# Designing a minibinder for a ribonuclease P protein

The target is the ribonuclease P protein component from Negativicutes.

Target sequence: MVKRFTLPKCGRLCQTKSFQAVYRSGKSYTNKLLVLYVLPNRSGKRRIGFAAGKRLGPAVVRNRLKRLLREAYRLHQGEILNGVDLVLVARQPLVKAGQAQTTKAFLEICSKAKLMAEKL

Starting binder sequence: QEYEPLREEDDDAADAISDYVEKNSGLGKVELIVIYDEDDDSYEVAFHINSEGKKVKGAKLYKQGDNYVVEIDVDDEIRRLVFDKNYNLVQ

Modelled complex:
Amino acid sequence: MVKRFTLPKCGRLCQTKSFQAVYRSGKSYTNKLLVLYVLPNRSGKRRIGFAAGKRLGPAVVRNRLKRLLREAYRLHQGEILNGVDLVLVARQPLVKAGQAQTTKAFLEICSKAKLMAEKL
Amino acid sequence: QEYEPLREEDDDAADAISDYVEKNSGLGKVELIVIYDEDDDSYEVAFHINSEGKKVKGAKLYKQGDNYVVEIDVDDEIRRLVFDKNYNLVQ
């Protein structure tokens, strides 16, 4: 097991402060199934958070929704531009969606946000 | 002290602890954000808190030893809650 640092300069909250900023200051994009928040960053890397609000159902439902979002991202992450912090949020209609619909919605919202990498 | 990343098997703990914080902190509604870190191939859990009248700058759940720890930055004051392996508050 790789040992991790335990006493960073700003505590354990340094990384999570940027995700609060994505909700507050990021540009939002919406389609039928998803909301995507996008905030440019200075690191040149890409980070993504996945959320399914408590009003969407019990924990089993919400965890399934987050897994659908994570899998859509995992399969296509190489197609998405870097330099951004993202939060991908499930909307109520995703409760009835399968993986194929989720993946299509994810790629569509990324395209709407102009996040798809160009092939040259 | 060593901190360990959460895994997908920790989802039940994250959900239970987020419910506790929402019900007992007085800060507002709590939303779980599962963050994928490509550099570490790991999942981290953050709480987005829709607070009223107070400024929550960030909140994170992590593992430390056999415990779960929540840290919440409220107006630059860190509040720390410690939960045991059964999700009971111990500190």
């Amino acid at each position: 097991m790789v040992k991790r640092f335990t006493l960073p300069k700003c505590g354990r909250l340094c990384q999570t402060k940027s995700f609060q900023a994505v909700y507050r200051s990021g540009k939002s994009y919406t389609n039928k199934l998803l909301v995507l928040y996008v905030l440019p960053n200075r690191s040149g890397k890409r980070r993504i958070g996945f959320a399914a609000g408590k009003r969407l159902g019990p924990a089993v439902v919400r965890n399934r929704l987050k897994r659908l979002l994570r899998e859509a991202y995992r399969l296509h992450q190489g197609e998405i531009l870097n330099g951004v912090d993202l939060v991908l949020v499930a909307r109520q209609p995703l409760v009835k969606a399968g993986q194929a619909q989720t993946t299509k919605a994810f790629l569509e919202i990324c395209s709407k946000a102009k996040l798809m990498a160009e092939k040259l | 002290q060593e901190y360990e990343p959460l895994r997908e098997e920790d989802d039940d703990a994250a959900d239970a602890i987020s419910d506790y914080v929402e019900k007992n902190s007085g800060l507002g509604k709590v939303e779980l954000i599962v963050i994928y870190d490509e550099d570490d191939d790991s999942y981290e859990v953050a709480f987005h808190i829709n607070s009223e009248g107070k400024k929550v700058k960030g909140a994170k759940l992590y593992k430390q030893g056999d415990n779960y720890v929540v840290e919440i930055d409220v107006d630059d004051e860190i509040r720390r809650l410690v939960f045991d392996k059964n999700y009971n508050l111990v500190q």

Every structure here, and every gain, loss or tie, is a computed estimate rather than a measurement.

## 1. Positions 3 and 38

What happens when two binder loops change, tyrosine 3 to glutamine and glutamate 38 to proline? Predicted affinity increases. Gln3 only grazes target Arg12, where tyrosine packed, and Pro38 gives up a salt bridge to target Arg46. However, binder Pro5 now packs on Arg12, and binder Glu22 pairs with target Lys54, which may compensate. Both substitutions carry forward in the incumbent, the best design so far.

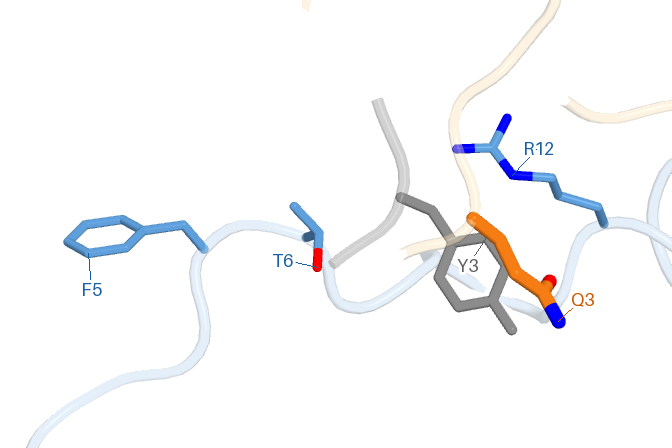
Tyrosine 3 to glutamine near target Phe5, Thr6 and Arg12, with the old side chain gray, the new one orange and target residues blue. Only one of the repeated predictions is pictured each time, with dashes for its possible hydrogen bonds; the text counts only contacts that most of the models share.

## 2. Positions 18, 48 and 60

How does the binder fare with serine 18 to alanine, histidine 48 to proline and lysine 60 to arginine? It ranks far lower, with no reliable binding pose. In the incumbent, Ser18 hydrogen-bonds to target Lys54, His48 touches target Gln20 and Tyr23, and Lys60 packs on target Arg12. Proline could disrupt the strand at 48, though no single cause is isolated.

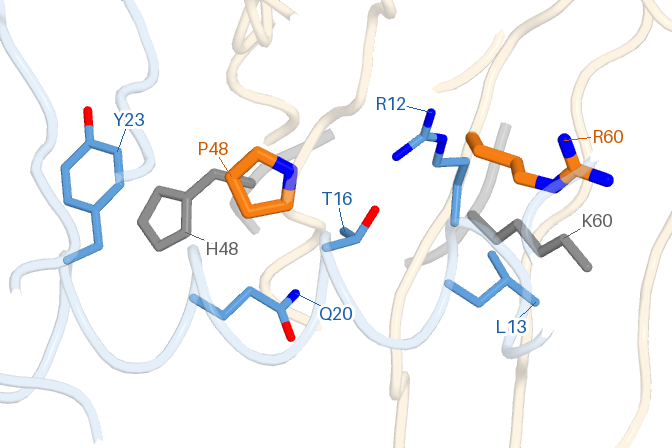
Lysine 60 to arginine and histidine 48 to proline, with target Arg12, Leu13, Thr16, Gln20 and Tyr23.

## 3. Position 57

And lysine 57 to methionine, on the binder's third strand? This is predicted to diminish binding. Both side chains pack on target Lys17. Elsewhere, binder Glu8 gains a salt bridge to target Arg67, while binder Pro5 leaves target Arg12. These contacts offer no clear explanation.

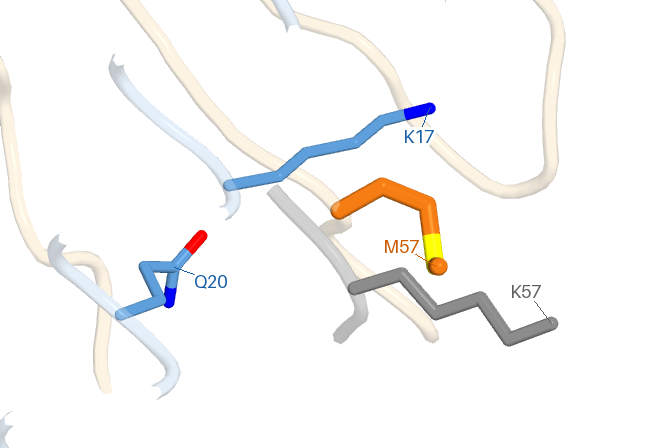
Lysine 57 to methionine beside target Lys17 and Gln20.

## 4. Positions 8, 19 and 32

What follows from glutamate 8 to glutamine, aspartate 19 to glutamate and leucine 32 to glutamine? The modelled interface deteriorates. Binder Glu19 keeps the salt bridge to target Lys54, and Gln32 gains a hydrogen bond to target Lys66. Neutral Gln8, however, rests on target Arg67 and loses the bridge to Arg70, a plausible cost as the pose shifts.

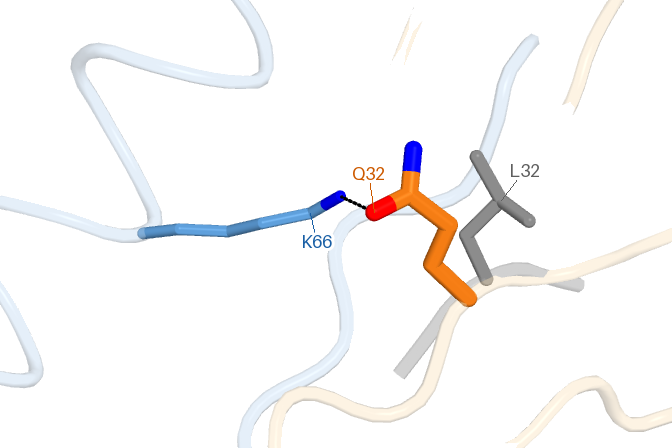
Leucine 32 to glutamine beside target Lys66.

## 5. Positions 15, 55 and 59

What about aspartate 15 to glycine, lysine 55 to leucine and alanine 59 to valine? The variant ranks much lower, and its placement is uncertain. Binder Lys55 has no stable contact to lose, but Asp15 pairs with target Arg62, and the backbone of Ala59 bonds to target Thr16. Glycine removes that charge and may also loosen the binder's helix.

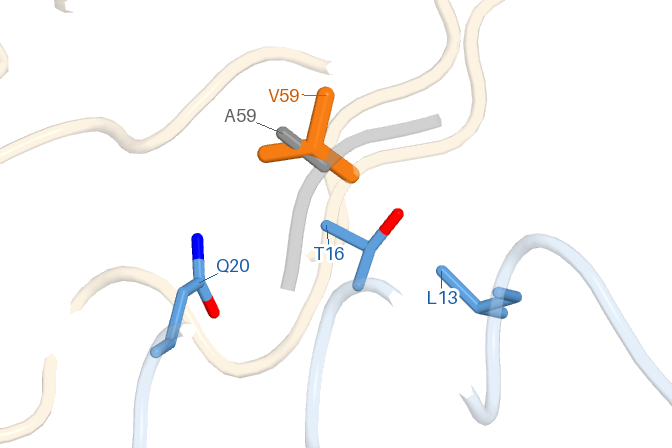
Alanine 59 to valine near target Leu13, Thr16 and Gln20.

## 6. Positions 22, 29 and 59

How do glutamate 22 to arginine, lysine 29 to aspartate and alanine 59 to lysine play out? Predicted affinity decreases sharply, and no dependable pose emerges. Binder Asp29 should relieve repulsion from target Arg55, but Arg22 replaces the partner of target Lys54 with a like charge. Lys59 may also crowd the binder's backbone contact with target Thr16.

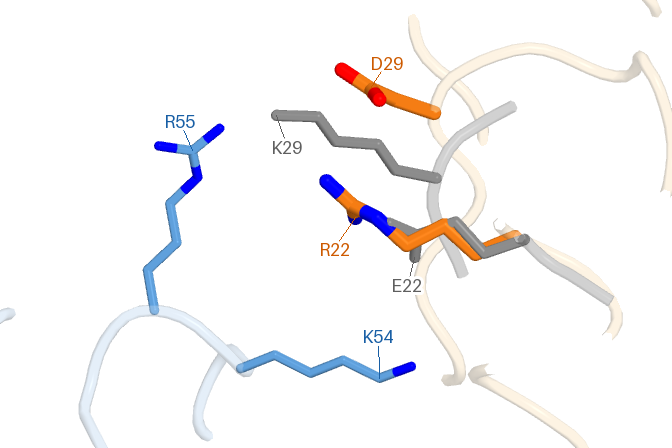
Glutamate 22 to arginine and lysine 29 to aspartate, laid onto the earlier design's pose, with target Lys54 and Arg55.

## 7. Positions 5, 35 and 60

What comes of proline 5 to glutamine, isoleucine 35 to leucine and lysine 60 to arginine? The variant is predicted to bind more weakly. Binder Leu35 still packs on target Phe19, but Gln5 moves from target Arg12 to Leu7, and Arg60 also stops packing on Arg12. The shifted pose separates binder Asp73 from target Lys17, suggesting a poorer fit along this target helix.

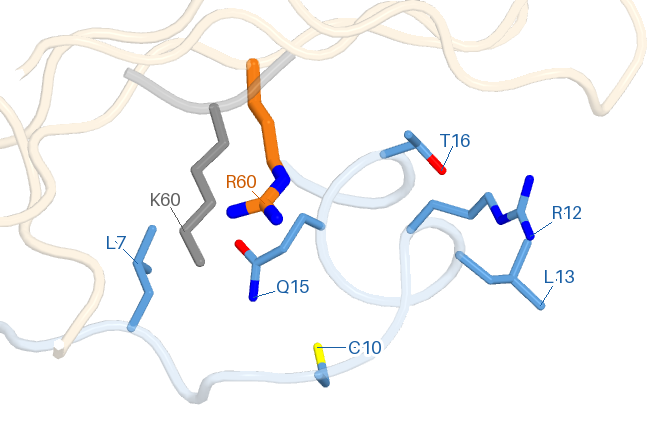
Lysine 60 to arginine among target Leu7, Cys10, Arg12, Leu13, Gln15 and Thr16.

## 8. Positions 36 and 43

What if tyrosine 36 goes to aspartate and tyrosine 43 to phenylalanine? The modelled interface deteriorates greatly. Binder Tyr36 pairs its backbone with target Ile48 and packs on Ile48 and Tyr73, whereas Asp36 packs only on target Phe50. As the pose shifts, binder Phe43 and Glu8 both lose target Arg70. Aspartate is probably a poor replacement for a broad ring here.

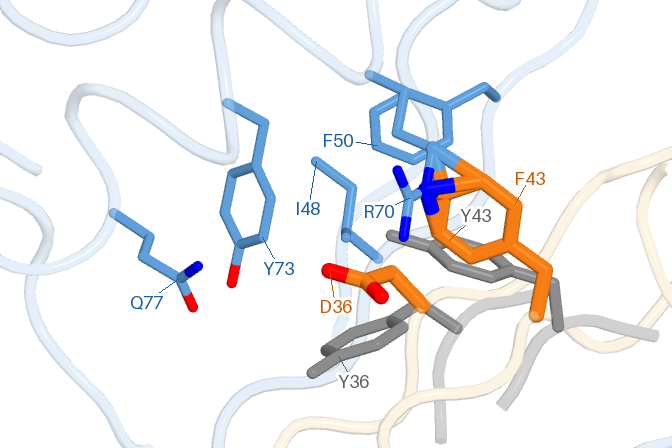
Tyrosine 36 to aspartate and tyrosine 43 to phenylalanine, with target Ile48, Phe50, Arg70, Tyr73 and Gln77.

## 9. Positions 18 and 33

Where do serine 18 to glutamate and isoleucine 33 to valine lead? The variant ranks lower. Binder Val33 still packs on target Tyr23 and Gly49. Glu18 lies against target Lys54 without serine's hydrogen bond, and in the shifted pose binder Glu22 loses its bridge to that lysine. An added acid does not necessarily add a salt bridge.

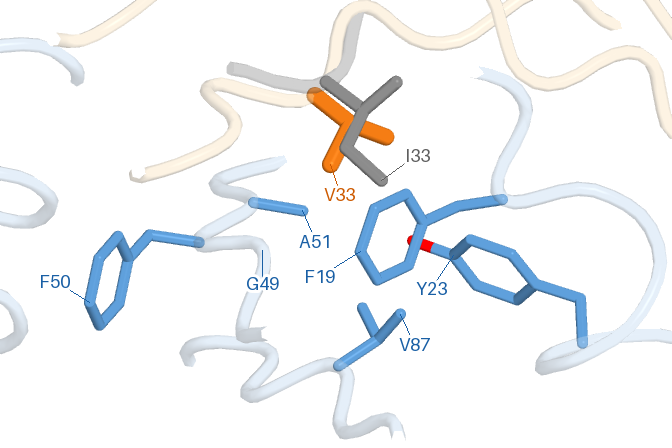
Isoleucine 33 to valine among target Phe19, Tyr23, Gly49, Phe50, Ala51 and Val87.

## 10. Position 49

What does isoleucine 49 to alanine do on the binder's second strand? Predicted affinity is about unchanged, so the incumbent stays. The backbone hydrogen bond to target Gln20 disappears, but the binder also adopts a different pose, so the tie says little about that bond's value.

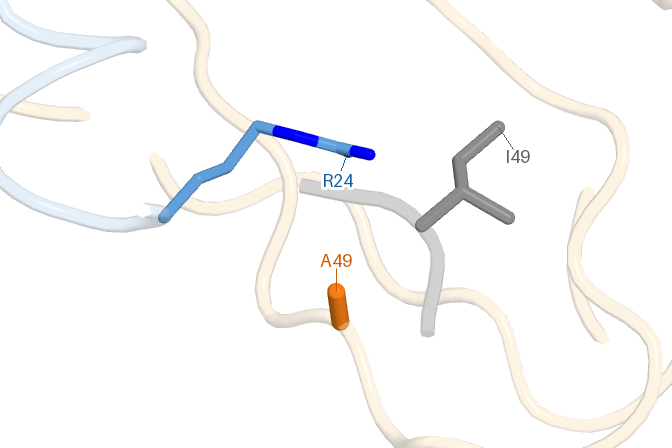
Isoleucine 49 to alanine near target Arg24, with the old binder laid onto the new pose.

## 11. Positions 34, 39 and 50

How about valine 34 to tryptophan, aspartate 39 to glutamate and asparagine 50 to glutamate? Together they are predicted to boost binding, and all carry forward. Binder Trp34 retains backbone pairing with target Phe50 and packing on Lys66, while neither new glutamate makes a lasting contact. The pose shifts: binder Asp11 bridges to Lys66, and binder Tyr36 packs on target Phe50 and Arg70. The larger ring may encourage this, but it is not tested alone.

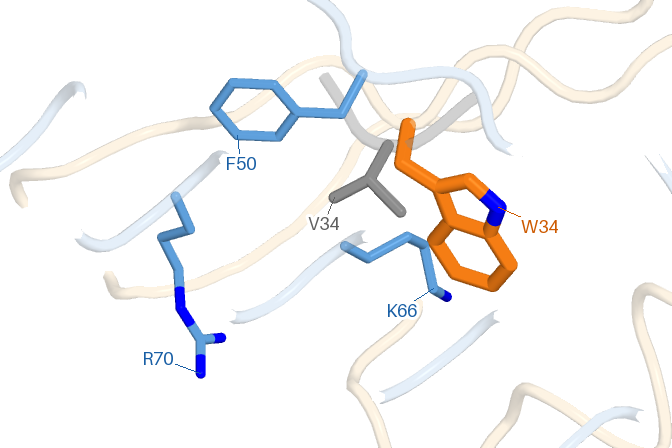
Valine 34 to tryptophan beside target Phe50, Lys66 and Arg70.

## 12. Positions 34 and 35

What is the effect of tryptophan 34 to aspartate with isoleucine 35 to histidine? Predicted affinity decreases steeply. Binder Asp34 adds salt bridges to target Lys66 and Arg70, although binder Asp11 loses Lys66. His35 keeps target Phe19 and adds a hydrogen bond to target Gln15. Perhaps these bonds cannot repay the cost of burying polar groups in place of hydrophobic ones.

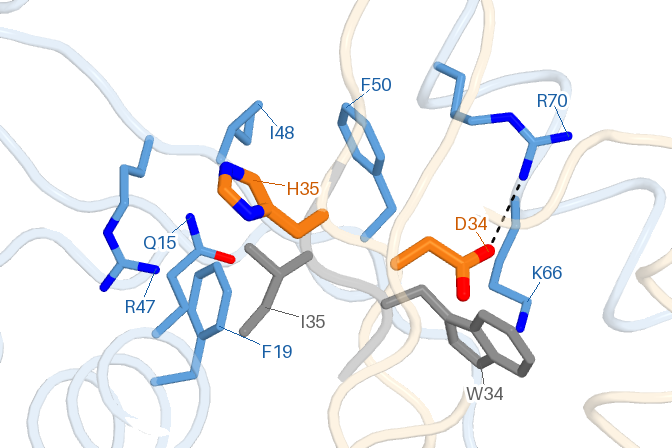
Tryptophan 34 to aspartate and isoleucine 35 to histidine, with target Gln15, Phe19, Arg47, Ile48, Phe50, Lys66 and Arg70.

## 13. Positions 35 and 36

And isoleucine 35 to glycine with tyrosine 36 to leucine? This variant ranks far lower and has no trustworthy pose. In the incumbent, Ile35 covers target Phe19, while Tyr36 packs on target Phe50, Arg70 and Tyr73. Smaller side chains probably strip away packing, and glycine may destabilize the strand that pairs with the target.

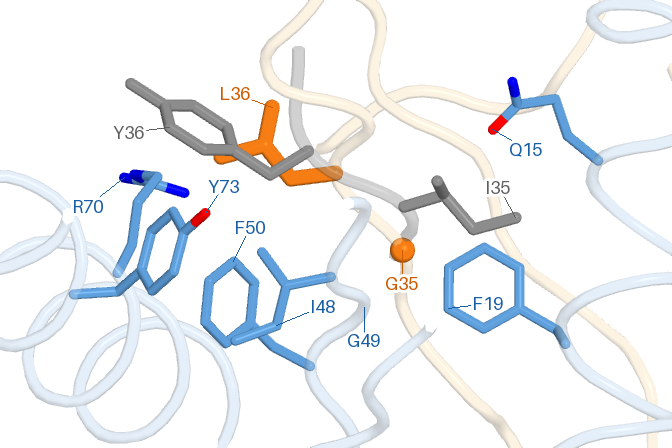
Tyrosine 36 to leucine and isoleucine 35 to glycine, with target Gln15, Phe19, Ile48, Gly49, Phe50, Arg70 and Tyr73.

## 14. Position 32

What does leucine 32 to valine do on that same strand? The modelled interface improves, and this becomes the incumbent. Either side chain merely brushes target Phe50 and Ala51, so the effect seems indirect. The pose shifts, bringing binder Glu8 onto target Asn63 and binder Asp11 onto target Ala59, while binder Tyr36 loses target Ile48, Phe50 and Tyr73. Valine, which suits strands, may let the binder's helix settle closer.

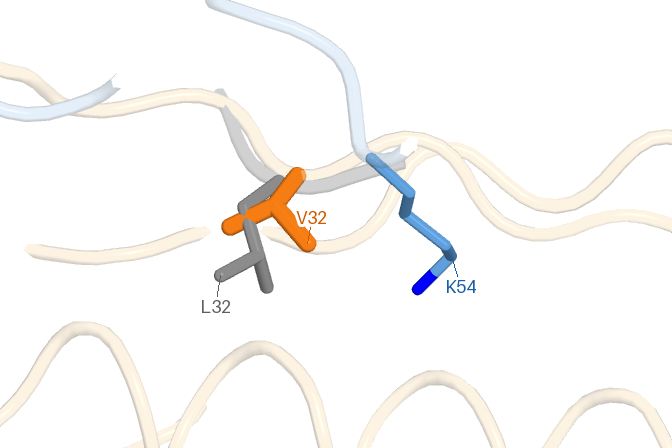
Leucine 32 to valine, with target Lys54.

## 15. Position 59

How does the binder take alanine 59 to glutamine? It is predicted to bind more weakly. Alanine only skims target Leu13 and Thr16, whereas Gln59 makes a backbone hydrogen bond to Thr16. Yet binder Glu8 loses its hold on target Asn63 and its packing on Arg67. A larger residue may disturb the wider fit, consistent with the valine and lysine variants.

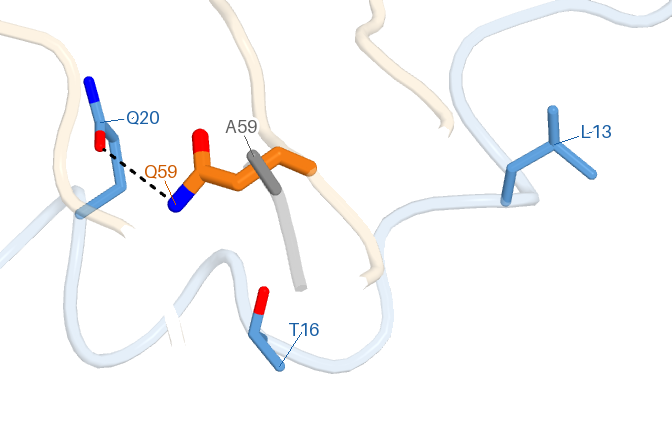
Alanine 59 to glutamine near target Leu13, Thr16 and Gln20.

## 16. Positions 11 and 60

What results from aspartate 11 to serine and lysine 60 to alanine? The variant ranks much lower. Binder Ser11 keeps none of aspartate's contacts, including salt bridges to target Arg62 and Lys66. Ala60 retains target Arg12 and Leu13 but loses Thr16. The pose shifts and binder Asp12 also releases Arg62, so lost charge pairing probably contributes.

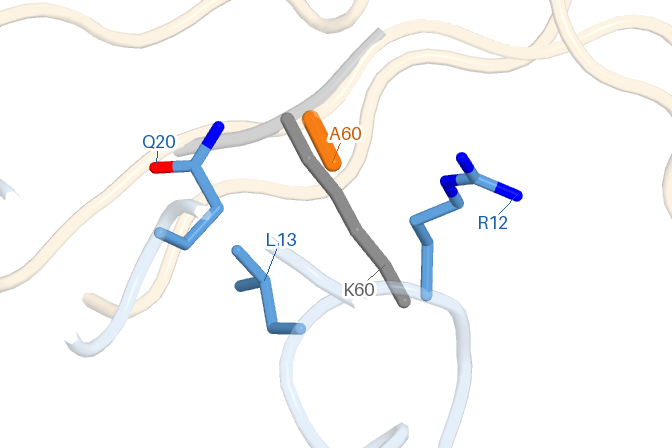
Lysine 60 to alanine near target Arg12, Leu13 and Gln20, with the old binder laid onto the new pose.

## 17. Positions 3 and 60

What about glutamine 3 to asparagine with lysine 60 to glutamate? The pair is predicted to diminish binding greatly. Binder residue 3 remains at the fringe of target Arg12, while Glu60 gains a salt bridge to Arg12 and a hydrogen bond to target Thr16. Elsewhere, binder Asp11 and Asp12 lose contacts with target Arg62, which may outweigh those gains.

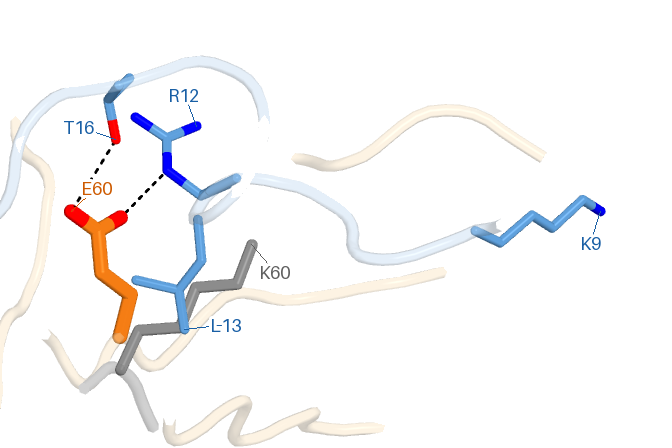
Lysine 60 to glutamate beside target Lys9, Arg12, Leu13 and Thr16.

## 18. Positions 5 and 56

How do the loop substitutions proline 5 to glutamate and valine 56 to methionine fare? Predicted affinity decreases. Binder Glu5 loses proline's faint contact with target Arg12, and Met56 lacks valine's backbone hydrogen bond to target Gln20. Binder Tyr36 regains backbone pairing with target Ile48, but that apparently does not offset these losses and a looser grip on target Arg62.

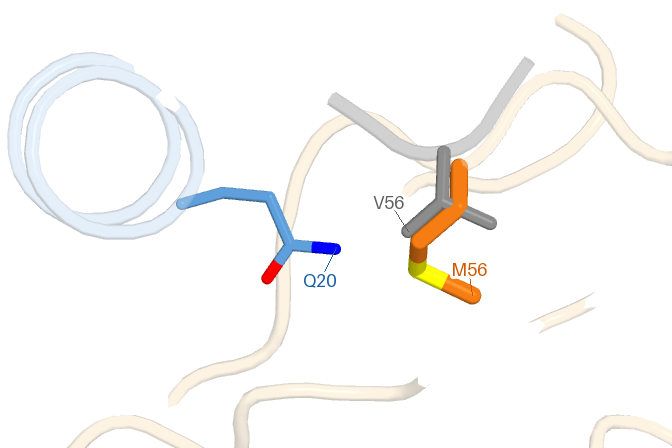
Valine 56 to methionine beside target Gln20.

## What this target favors

The best design is variant 14, which ranks far higher than the start and has a confidently predicted interface. It carries Gln3, Val32, Trp34, Pro38, Glu39 and Glu50.

Final binder sequence: QEQEPLREEDDDAADAISDYVEKNSGLGKVEVIWIYDPEDDSYEVAFHIESEGKKVKGAKLYKQGDNYVVEIDVDDEIRRLVFDKNYNLVQ

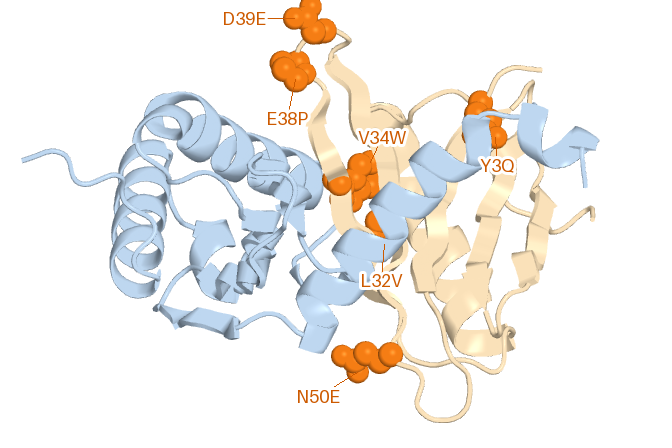
The final complex, with the target pale blue, the binder pale orange and side chains that differ from the start as orange spheres.

The predictions favor an acidic binder helix facing the target's basic residues: Glu8 with Arg67 and Arg70, Asp11 with Arg62 and Lys66, Asp12 and Asp15 with Arg62, and Asp19 with Lys54, which also bonds to the binder's small, polar Ser18.

On the binder's first strand, they favor valine at 32 and hydrophobic or aromatic side chains from 33 to 36. Ile33 and Ile35 cover target Phe19, Trp34 packs on target Lys66 while pairing its backbone with Phe50, and Tyr36 rests on target Arg70.

Against the target helix spanning Arg12 to Arg24, they favor keeping binder His48, a small Ala59, lysines at 57 and 60, and Asp73 opposite target Lys17.

They argue against removing the helix's acids, putting glycine or proline in contacting strands, and trading hydrophobic packing for polar groups. Even against this basic target, a new salt bridge can accompany much weaker predicted binding, so each substitution is best judged across the whole interface.